# Reading a nanobody interface through its mutations

Target, a TonB-dependent receptor plug domain-containing protein from Flavobacteriaceae: MSCKSQQDGVIIESAKQPNNEVSNLKVEIPLSDYLRQLSGVTVRGSGDDISIRVRSGGNSLVMSSEPLFLINGNQFNGSFNELTGIISTADIKSVQVYKDASDTSFYGVRGANGVISIKLK

Starting binder, a nanobody (VHH): QVQLVESGGGLVQPGGSLRLSCAASGSLLDFGSIGWYRQAPGEQRESVASMSKNGKEFYADSVKGRFTISRDNAKNTVALQMNSLKPEDTAVYYCHAFKITGQDSENYWGQGTQVTVSS

Modelled complex:
């Protein structure tokens, strides 16, 4: 009886993971590595100089090429590096990327480079 | 309800210095982030400097080496020392805090203080 549901540290990240979402994040794995798993997300750099890009449908006229980060639905207007200073991977329930204009237009020009939504436990 | 009150803005000549202060109505340790944004006329509000709960500092590239953020947890204040000011630093400067409470989060903004760098 090899029970697949025995929960012995084997992570069942999600029964249904969309291409745009990751959950079951472990503290030993950097958030940037999880972001790299999301469709259309590019992670560049290392250490304290990491930048995130989301492939979206057009050129951005805003000053920053990074996506808009949301924490529990509210806009965090800082960079990815600032974001990692206020949350840890252990606190994260899920991360979801929005790339299409139908999903990002609510945020105006701030959503033009894509939106990464982080929900906490 | 968190309240943030800025002070220290004013008119200064290029190359001069100003020190901004922000008084918070609650403990600074309750915020994940506290810091400063600025907005020039016709521009979007941009991050200038911030400090995480753990004391990690962040600066916009345009101000690195010239501006220094600091905080006093006993007085619940955060300060921005602005040296070598340029006309490009002219803006309204806003104190900002980001608070995370369980599955909720919230942005808090001060009313802003005008900094004008002009000869």
């Amino acid at each position: 009886m090899s029970c697949k549901s025995q929960q012995d540290g084997v992570i069942i990240e999600s029964a249904k993971q969309p291409n745009n979402e990751v959950s079951n994040l472990k503290v030993e794995i950097p958030l940037s590595d999880y972001l790299r798993q999301l469709s259309g997300v590019t992670v560049r750099g290392s250490g304290d100089d990491i930048s995130i890009r989301v492939r979206s449908g057009g050129n951005s006229l805003v000053m920053s090429s990074e996506p808009l980060f949301l924490i529990n639905g509210n806009q965090f207007n800082g960079s990815f590096n600032e974001l990692t200073g206020i949350i840890s991977t252990a606190d994260i329930k899920s991360v979801q990327v929005y790339k299409d204009a139908s999903d990002t237009s609510f945020y105006g020009v701030r959503g033009a480079n894509g939106v990464i939504s982080i929900k906490l436990k | 309800q968190v309240q943030l009150v800025e002070s220290g803005g004013g008119l200064v000549q290029p190359g001069g210095s100003l020190r901004l202060s922000c008084a918070a109505s609650g403990s600074l340790l309750d915020f994940g982030s506290i810091g400063w944004y600025r907005q020039a006329p016709g521009e979007q509000r941009e991050s200038v400097a911030s400090m995480s709960k753990n004391g990690k500092e962040f600066y916009a590239d345009s101000v690195k080496g010239r501006f220094t953020i600091s905080r006093d947890n006993a007085k619940n204040t955060v300060a921005l020392q602005m040296n070598s000011l340029k006309p490009e630093d002219t803006a309204v400067y806003y104190c900002h805090a980001f608070k995370i409470t369980g599955q909720d989060s919230e942005n808090y903004w001060g009313q802003g203080t005008q900094v004008t760098v002009s000869s």

The target site we follow includes strand residues Ile71 and Leu120, a loop stretch from Asn72 to Gly78, and helical residues Asn81, Glu82, Gly85 and Ile86. It offers both hydrophobic side chains and hydrogen-bonding groups. Numbering is sequential along each chain rather than by an antibody scheme.

Nothing here is measured: every structure and every effect on binding is computed. Each step is compared with the parent, the best design so far. The first parent has no reliably modelled position on the target.

## Step 1: G102L and S105G

Binder Gly102 and Ser105 lie in CDR3, with no contacts we can assign. What is the expected binding outcome of G102L with S105G?

Prediction: Probably diminished binding. One mutation adds a hydrophobic side chain and the other removes a hydroxyl, but without a reliable pose, contacts cannot explain the decline. The parent stays.

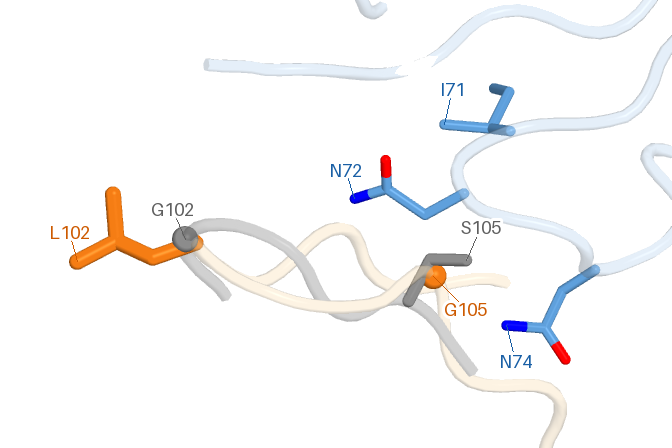
G102L and S105G near target Ile71, Asn72 and Asn74, with old side chains gray, new ones orange and target residues blue. The close-ups each come from a single predicted structure, whose polar contacts are dashed; the text goes by what most predictions agree on, which may be fewer bonds.

## Step 2: S52H and E106L

Binder Ser52 in CDR2 and Glu106 in CDR3 have no established partners. Is the S52H and E106L variant predicted to be better, worse or tied?

Prediction: Worse. Adding a ring and removing a charge leaves the placement uncertain, and both mutations are dropped.

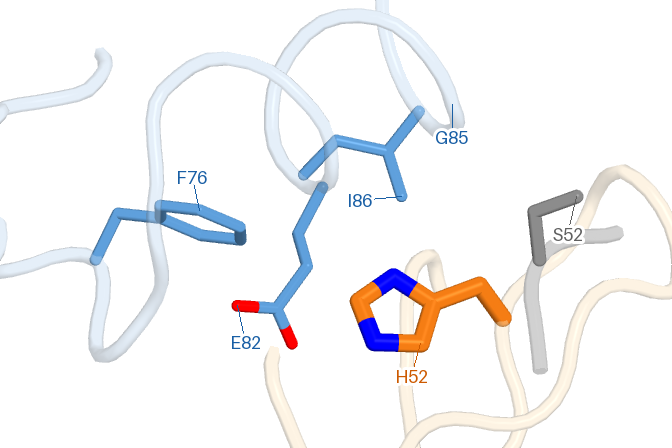
S52H with target Phe76, Glu82, Gly85 and Ile86.

## Step 3: F98Q and D104S

Binder Phe98 and Asp104, both in CDR3, also lack known contacts. Would F98Q with D104S disrupt modelled binding?

Prediction: Yes, binding suffers. The variant gives up an aromatic ring and a negative charge together and remains unplaced, so neither can be singled out. We keep the parent.

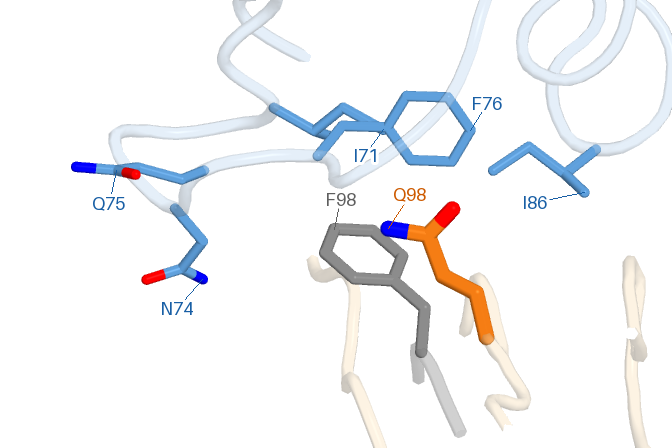
F98Q with target Ile71, Phe76 and Ile86.

## Step 4: G32M and E106N

Neither binder Gly32 in CDR1 nor Glu106 can yet be placed against the target. Should we expect G32M with E106N to leave binding intact, or change it?

Prediction: Change it, for the worse. No trustworthy interface emerges to tell us why, and the pair is discarded.

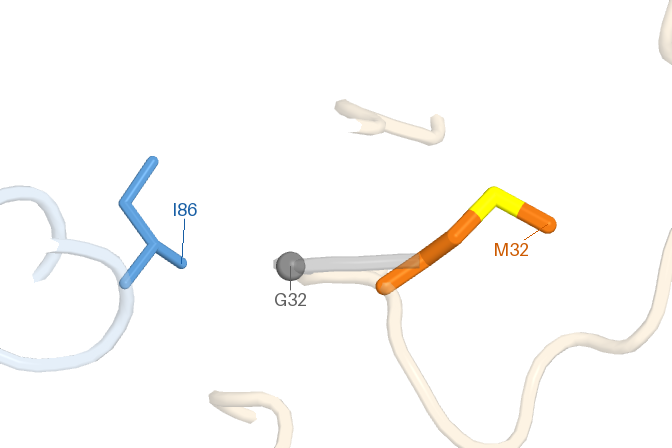
G32M beside target Ile86.

## Step 5: S50G and F58Y

Binder Ser50 and Phe58 sit in CDR2, their partners undefined. Would S50G with F58Y leave the binder predicted to bind any differently from the parent?

Prediction: Yes, more weakly. One hydroxyl goes and another arrives, while the pose stays unresolved. Neither mutation is kept.

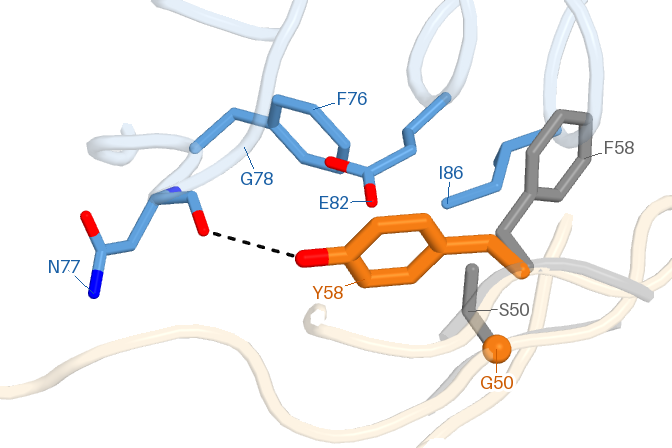
S50G and F58Y near target Phe76, Asn77 and Glu82, with the old binder laid onto the new pose.

## Step 6: F98I and S105G

We return to binder Phe98 and Ser105, still without assigned contacts. In what direction, if any, would F98I with S105G move predicted binding?

Prediction: Downward. Isoleucine keeps position 98 hydrophobic, but there is no dependable pose to interpret. The starting design remains the parent.

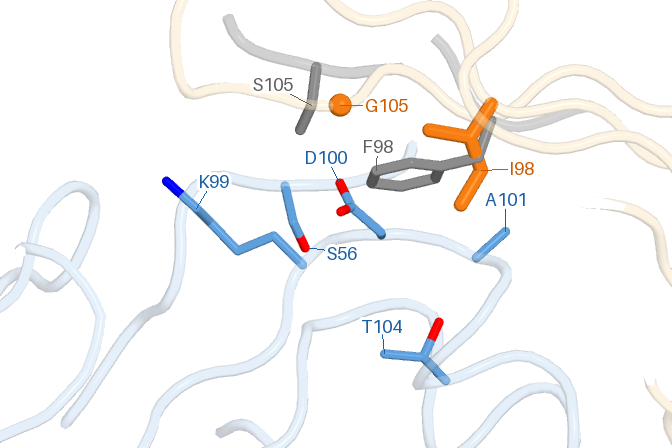
F98I and S105G with target Lys99, Asp100 and Ala101, the old binder laid onto the new pose.

## Step 7: S52N and F58Y

Binder Ser52 and Phe58 have no defined contacts in the parent. What is the expected binding outcome of S52N with F58Y?

Prediction: Probably improved binding. A credible pose appears, with binder Tyr58 resting against target Asn81 and Glu82, and binder Asn52 grazing target Gly85 and Ile86. Both new side chains can hydrogen-bond, which plausibly suits this partly polar helical surface. F58Y did not suffice alongside S50G, so the credit stays with the pair, which defines the new parent.

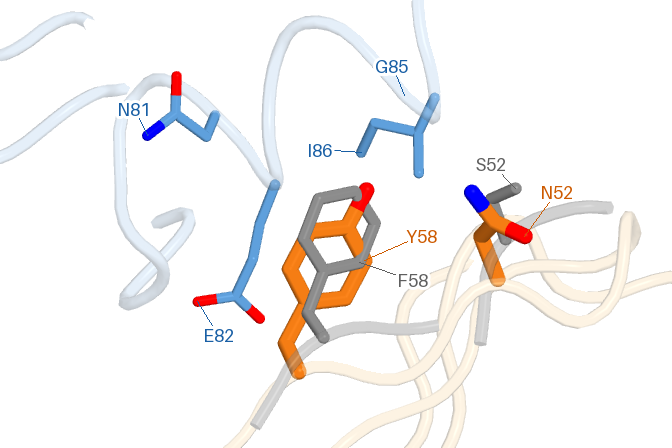
S52N and F58Y with target Asn81, Glu82, Gly85 and Ile86.

## Step 8: F98R and G102Y

Binder Phe98 now lies against target Ile71, Phe76 and Ile86, while binder Gly102 brushes target Asn72 and Leu120. Is the F98R and G102Y variant predicted to be better, worse or tied?

Prediction: Much worse. The pose is no longer reliable. A charge on that hydrophobic patch is probably costly, though a bulky tyrosine in place of glycine could also contribute. The parent stays.

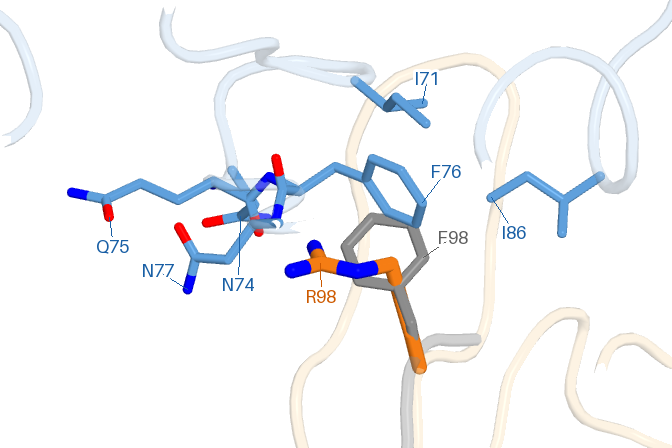
F98R near target Ile71, Phe76 and Ile86, with the variant laid onto the earlier design's pose.

## Step 9: D104S

Binder Asp104 makes only glancing contact with target Asn72 and Asn74. Would D104S disrupt modelled binding?

Prediction: No, it enhances binding. Binder Ser104 just reaches target Asn72, and binder Ser105 actually loses a hydrogen bond to target Asn74, so the contacts do not explain the gain. Perhaps a small neutral residue is easier to accommodate here than a charged one. D104S, unsuccessful earlier with F98Q, is carried forward.

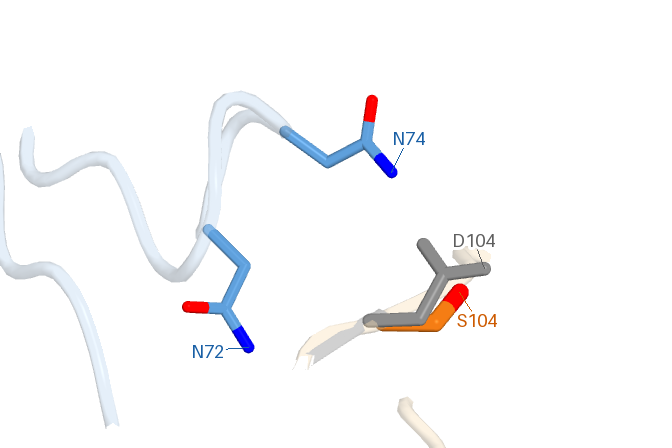
D104S beside target Asn72 and Asn74.

## Step 10: F98T and I100P

In CDR3, binder Phe98 covers target Ile71, Phe76 and Ile86, and binder Ile100 meets target Ile71, Ile86 and Leu120. Should we expect F98T with I100P to leave binding intact, or change it?

Prediction: Change it, greatly for the worse. The binder can no longer be placed with confidence. Both mutations shrink the hydrophobic surface, and proline also restricts the backbone; either effect could be responsible. Both are rejected.

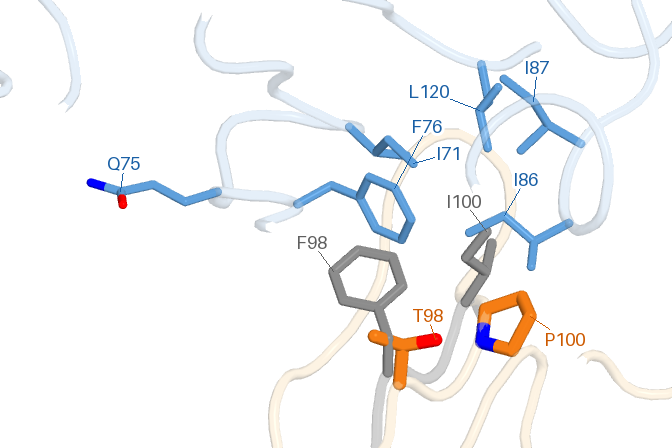
F98T and I100P near target Ile71, Phe76, Ile86 and Leu120, with the variant laid onto the earlier design's pose.

## Step 11: S105A

Binder Ser105 hydrogen-bonds through its hydroxyl to the backbone of target Ile71, and through its own backbone to target Asn74. Would S105A leave the binder predicted to bind any differently?

Prediction: Yes, more weakly. Alanine keeps the backbone bond and nestles against target Ile71, but cannot replace the hydroxyl's bond. Binder Ile100 also loses its packing with target Ile71 and Leu120, suggesting that the hydroxyl helps position the loop. Serine stays.

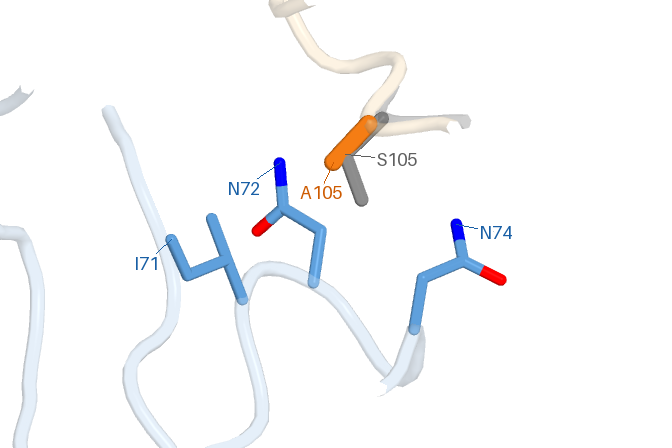
S105A with target Ile71, Asn72 and Asn74.

## Step 12: F98D and S105R

Binder Phe98 sits on the hydrophobic patch, and binder Ser105 bonds to target Ile71 and Asn74. In what direction, if any, would F98D with S105R move predicted binding?

Prediction: Sharply downward, with no dependable pose left. Aspartate would put a charge against nonpolar side chains, and arginine is probably too long to mimic serine's close bond. Their effects cannot be separated, and neither is kept.

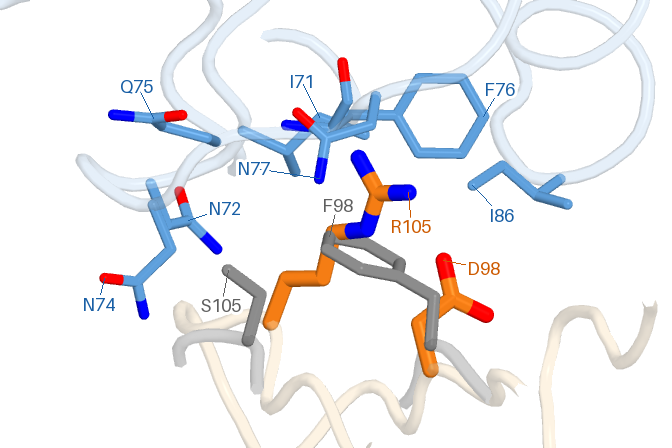
F98D and S105R near target Ile71, Asn74, Phe76 and Ile86, with the variant laid onto the earlier design's pose.

## Step 13: N52L and S105M

Binder Asn52 skims target Gly85 and Ile86, while binder Ser105 holds target Ile71 and Asn74. What is the expected binding outcome of N52L with S105M?

Prediction: Probably much diminished binding. The placement becomes uncertain. Both mutations trade a polar side chain for a hydrophobic one, which likely serves poorly beside exposed target backbone. The parent stands.

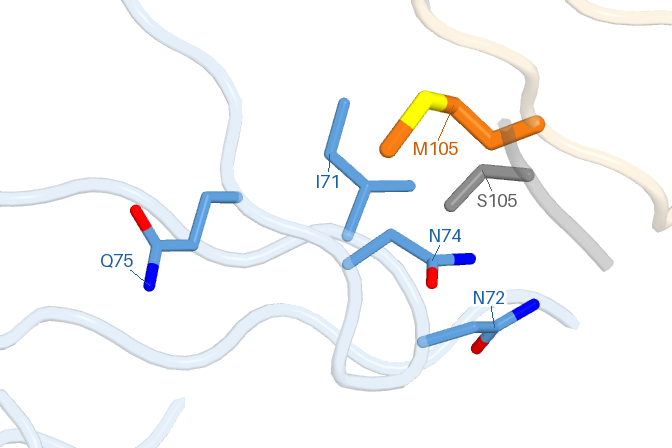
S105M with target Ile71, Asn72 and Asn74.

## Step 14: S104G

Binder Ser104 has only a light contact with target Asn72. Is the S104G variant predicted to be better, worse or tied?

Prediction: Much worse. Glycine keeps that light contact, while binder framework residue Gln44 comes away from target Val109. These changes hardly explain so large a drop; glycine may make CDR3 too flexible. Serine is retained.

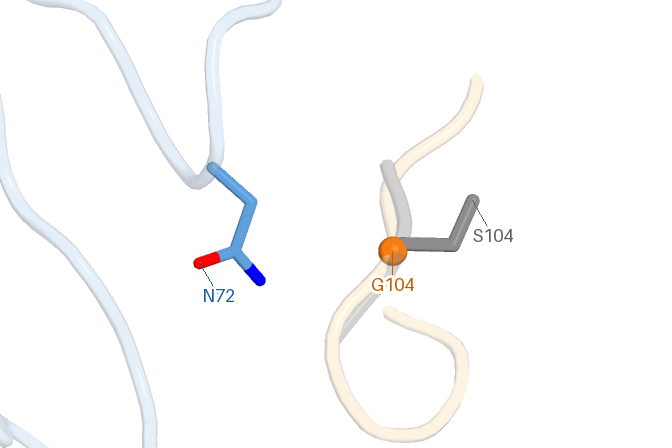
S104G beside target Asn72.

## Step 15: S33L and N54R

Binder Ser33 in CDR1 only just reaches target Ile86, and binder Asn54 in CDR2 has no steady partner. Would S33L with N54R disrupt modelled binding?

Prediction: No, it enhances binding. Binder Leu33 fits against target Phe76, Glu82 and Ile86, and binder Arg54 grazes target Gly85. Binder Tyr58 gains a hydrogen bond to the backbone of target Asn81, although binder Gln44 leaves target Val109. Leucine plausibly fills space that serine left open, but neither mutation is tested alone. Both enter the parent.

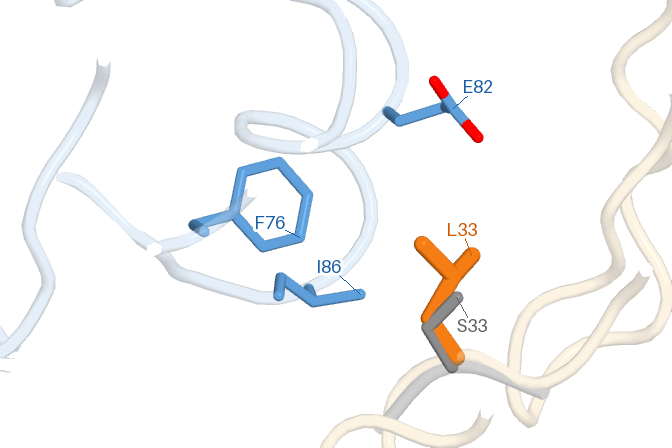
S33L with target Phe76, Glu82 and Ile86.

## Step 16: S50R and G102A

Binder Ser50 hydrogen-bonds to target Glu82, and the backbone of binder Gly102 bonds to target Asn72. Should we expect S50R with G102A to leave binding intact, or change it?

Prediction: Change it, for the worse. Binder Arg50 packs against target Glu82 and forms a salt bridge with it, but binder Ala102 merely brushes target Asn72 and Lys121. Binder Gln103 also loses its backbone bond to target Asn72, and binder Leu33 and Ile100 lose packing with target Glu82 and Ile71, respectively. The added bulk may unsettle more than the salt bridge repays. The parent stays.

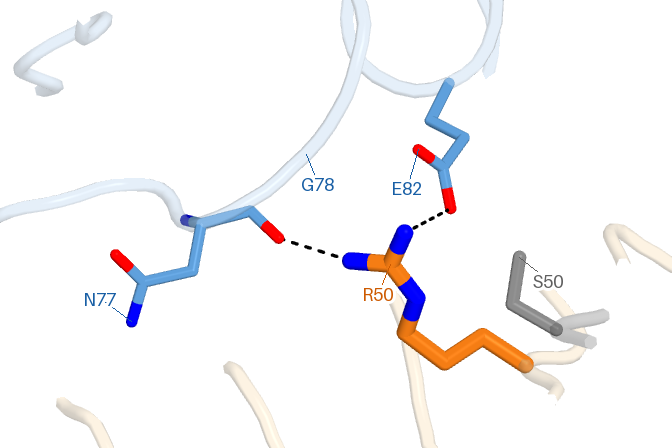
S50R with target Asn77, Gly78 and Glu82.

## Step 17: F98H

Binder Phe98 spans target Ile71, Phe76 and Ile86. Would F98H leave the binder predicted to bind any differently?

Prediction: Yes, more weakly. Histidine holds on to target Phe76 alone. Binder Leu33, Ile100 and Gln103 also lose packing with target Ile86, Ile71 and Lys121, respectively. This isolated change suggests that a smaller, more polar ring cannot organize the patch as well. Phenylalanine stays.

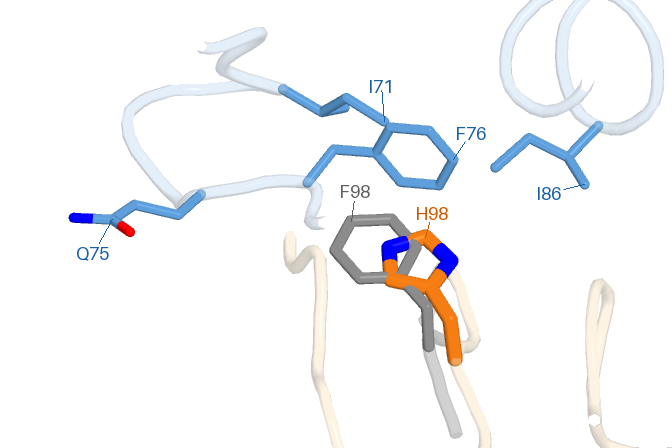
F98H with target Ile71, Phe76 and Ile86.

## Step 18: L33F and Y58F

Binder Leu33 contacts target Phe76, Glu82 and Ile86. Binder Tyr58 leans on target Asn81 and Glu82 and bonds to the former's backbone. In what direction, if any, would L33F with Y58F move predicted binding?

Prediction: Steeply downward, and the pose becomes unreliable. Phenylalanine may crowd position 33, and at position 58 it lacks the bonding hydroxyl. Either could matter, and both are dropped.

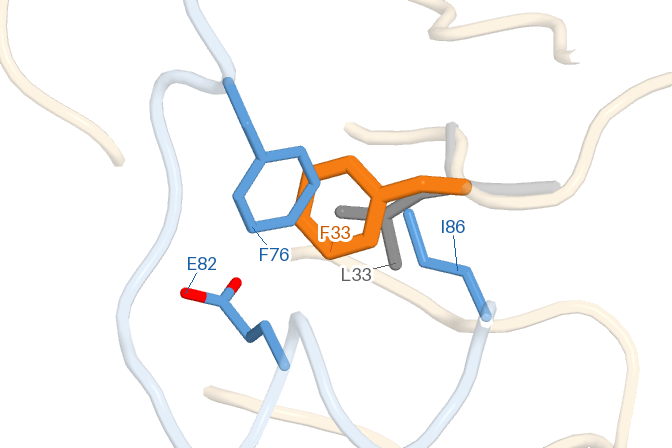
L33F with target Phe76, Glu82 and Ile86.

## Step 19: L29S and G32N

In CDR1, binder Leu29 has no steady target contact, and binder Gly32 lightly touches target Ile86. What is the expected binding outcome of L29S with G32N?

Prediction: Probably improved binding. Binder Ser29 still has no steady partner, but binder Asn32 settles against target Ile86. Binder Arg54 gains a hydrogen bond to the backbone of target Gly85, and the backbone of binder Ser104 gains one to target Asn72. The pair may help seat the loops, and both mutations are kept.

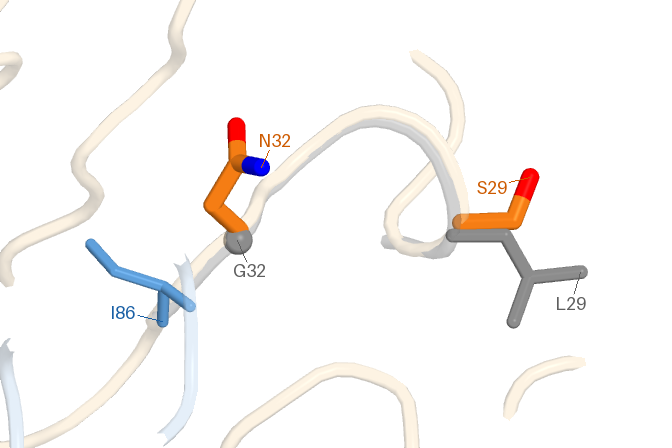
L29S and G32N, with target Ile86.

## What this target wants from a binder

The best design overall is the one from step 19: QVQLVESGGGLVQPGGSLRLSCAASGSLSDFNLIGWYRQAPGEQRESVASMNKRGKEYYADSVKGRFTISRDNAKNTVALQMNSLKPEDTAVYYCHAFKITGQSSENYWGQGTQVTVSS

It carries L29S, G32N, S33L, S52N, N54R, F58Y and D104S. It is predicted to bind far better than the start, with a moderately confident interface.

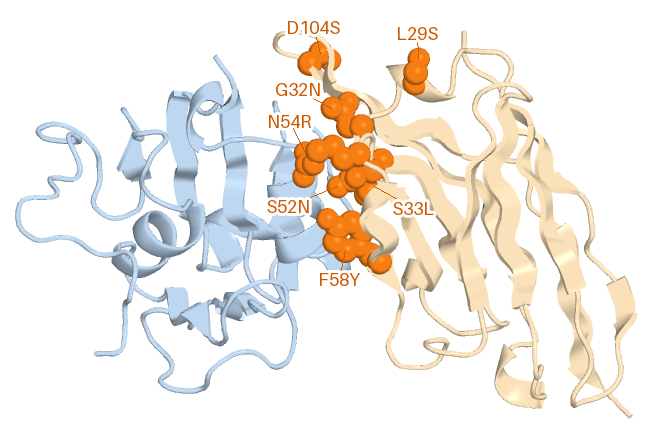
The final complex, with the target pale blue, the binder pale orange and side chains that differ from the start as orange spheres.

The predictions favor a hydrophobic center. Binder Phe98, Ile100 and Leu33 together cover target Ile71, Phe76, Ile86 and Leu120, with binder Asn32 adding contact at target Ile86.

Around that center, they favor polar groups that reach the target's backbone: binder Ser105 to target Ile71, binder Asn107 to target Gln75, binder Tyr37 to target Asn77, binder Tyr58 to target Asn81, and binder Asn52 and Arg54 to target Gly85. Binder Ser50 hydrogen-bonds to target Glu82, and binder Lys56 forms a salt bridge with target Asp48. The backbone of binder Gly102, Ser104 and Ser105 bonds to target Asn72 and Asn74.

The clearest predicted preferences, from single mutations in the binder, are phenylalanine over histidine at 98, serine over aspartate or glycine at 104, and serine over alanine at 105. Paired mutations argue more tentatively against charge at 98, proline at 100, extra bulk at 50 or 102, leucine at 52, and phenylalanine at 33 or 58.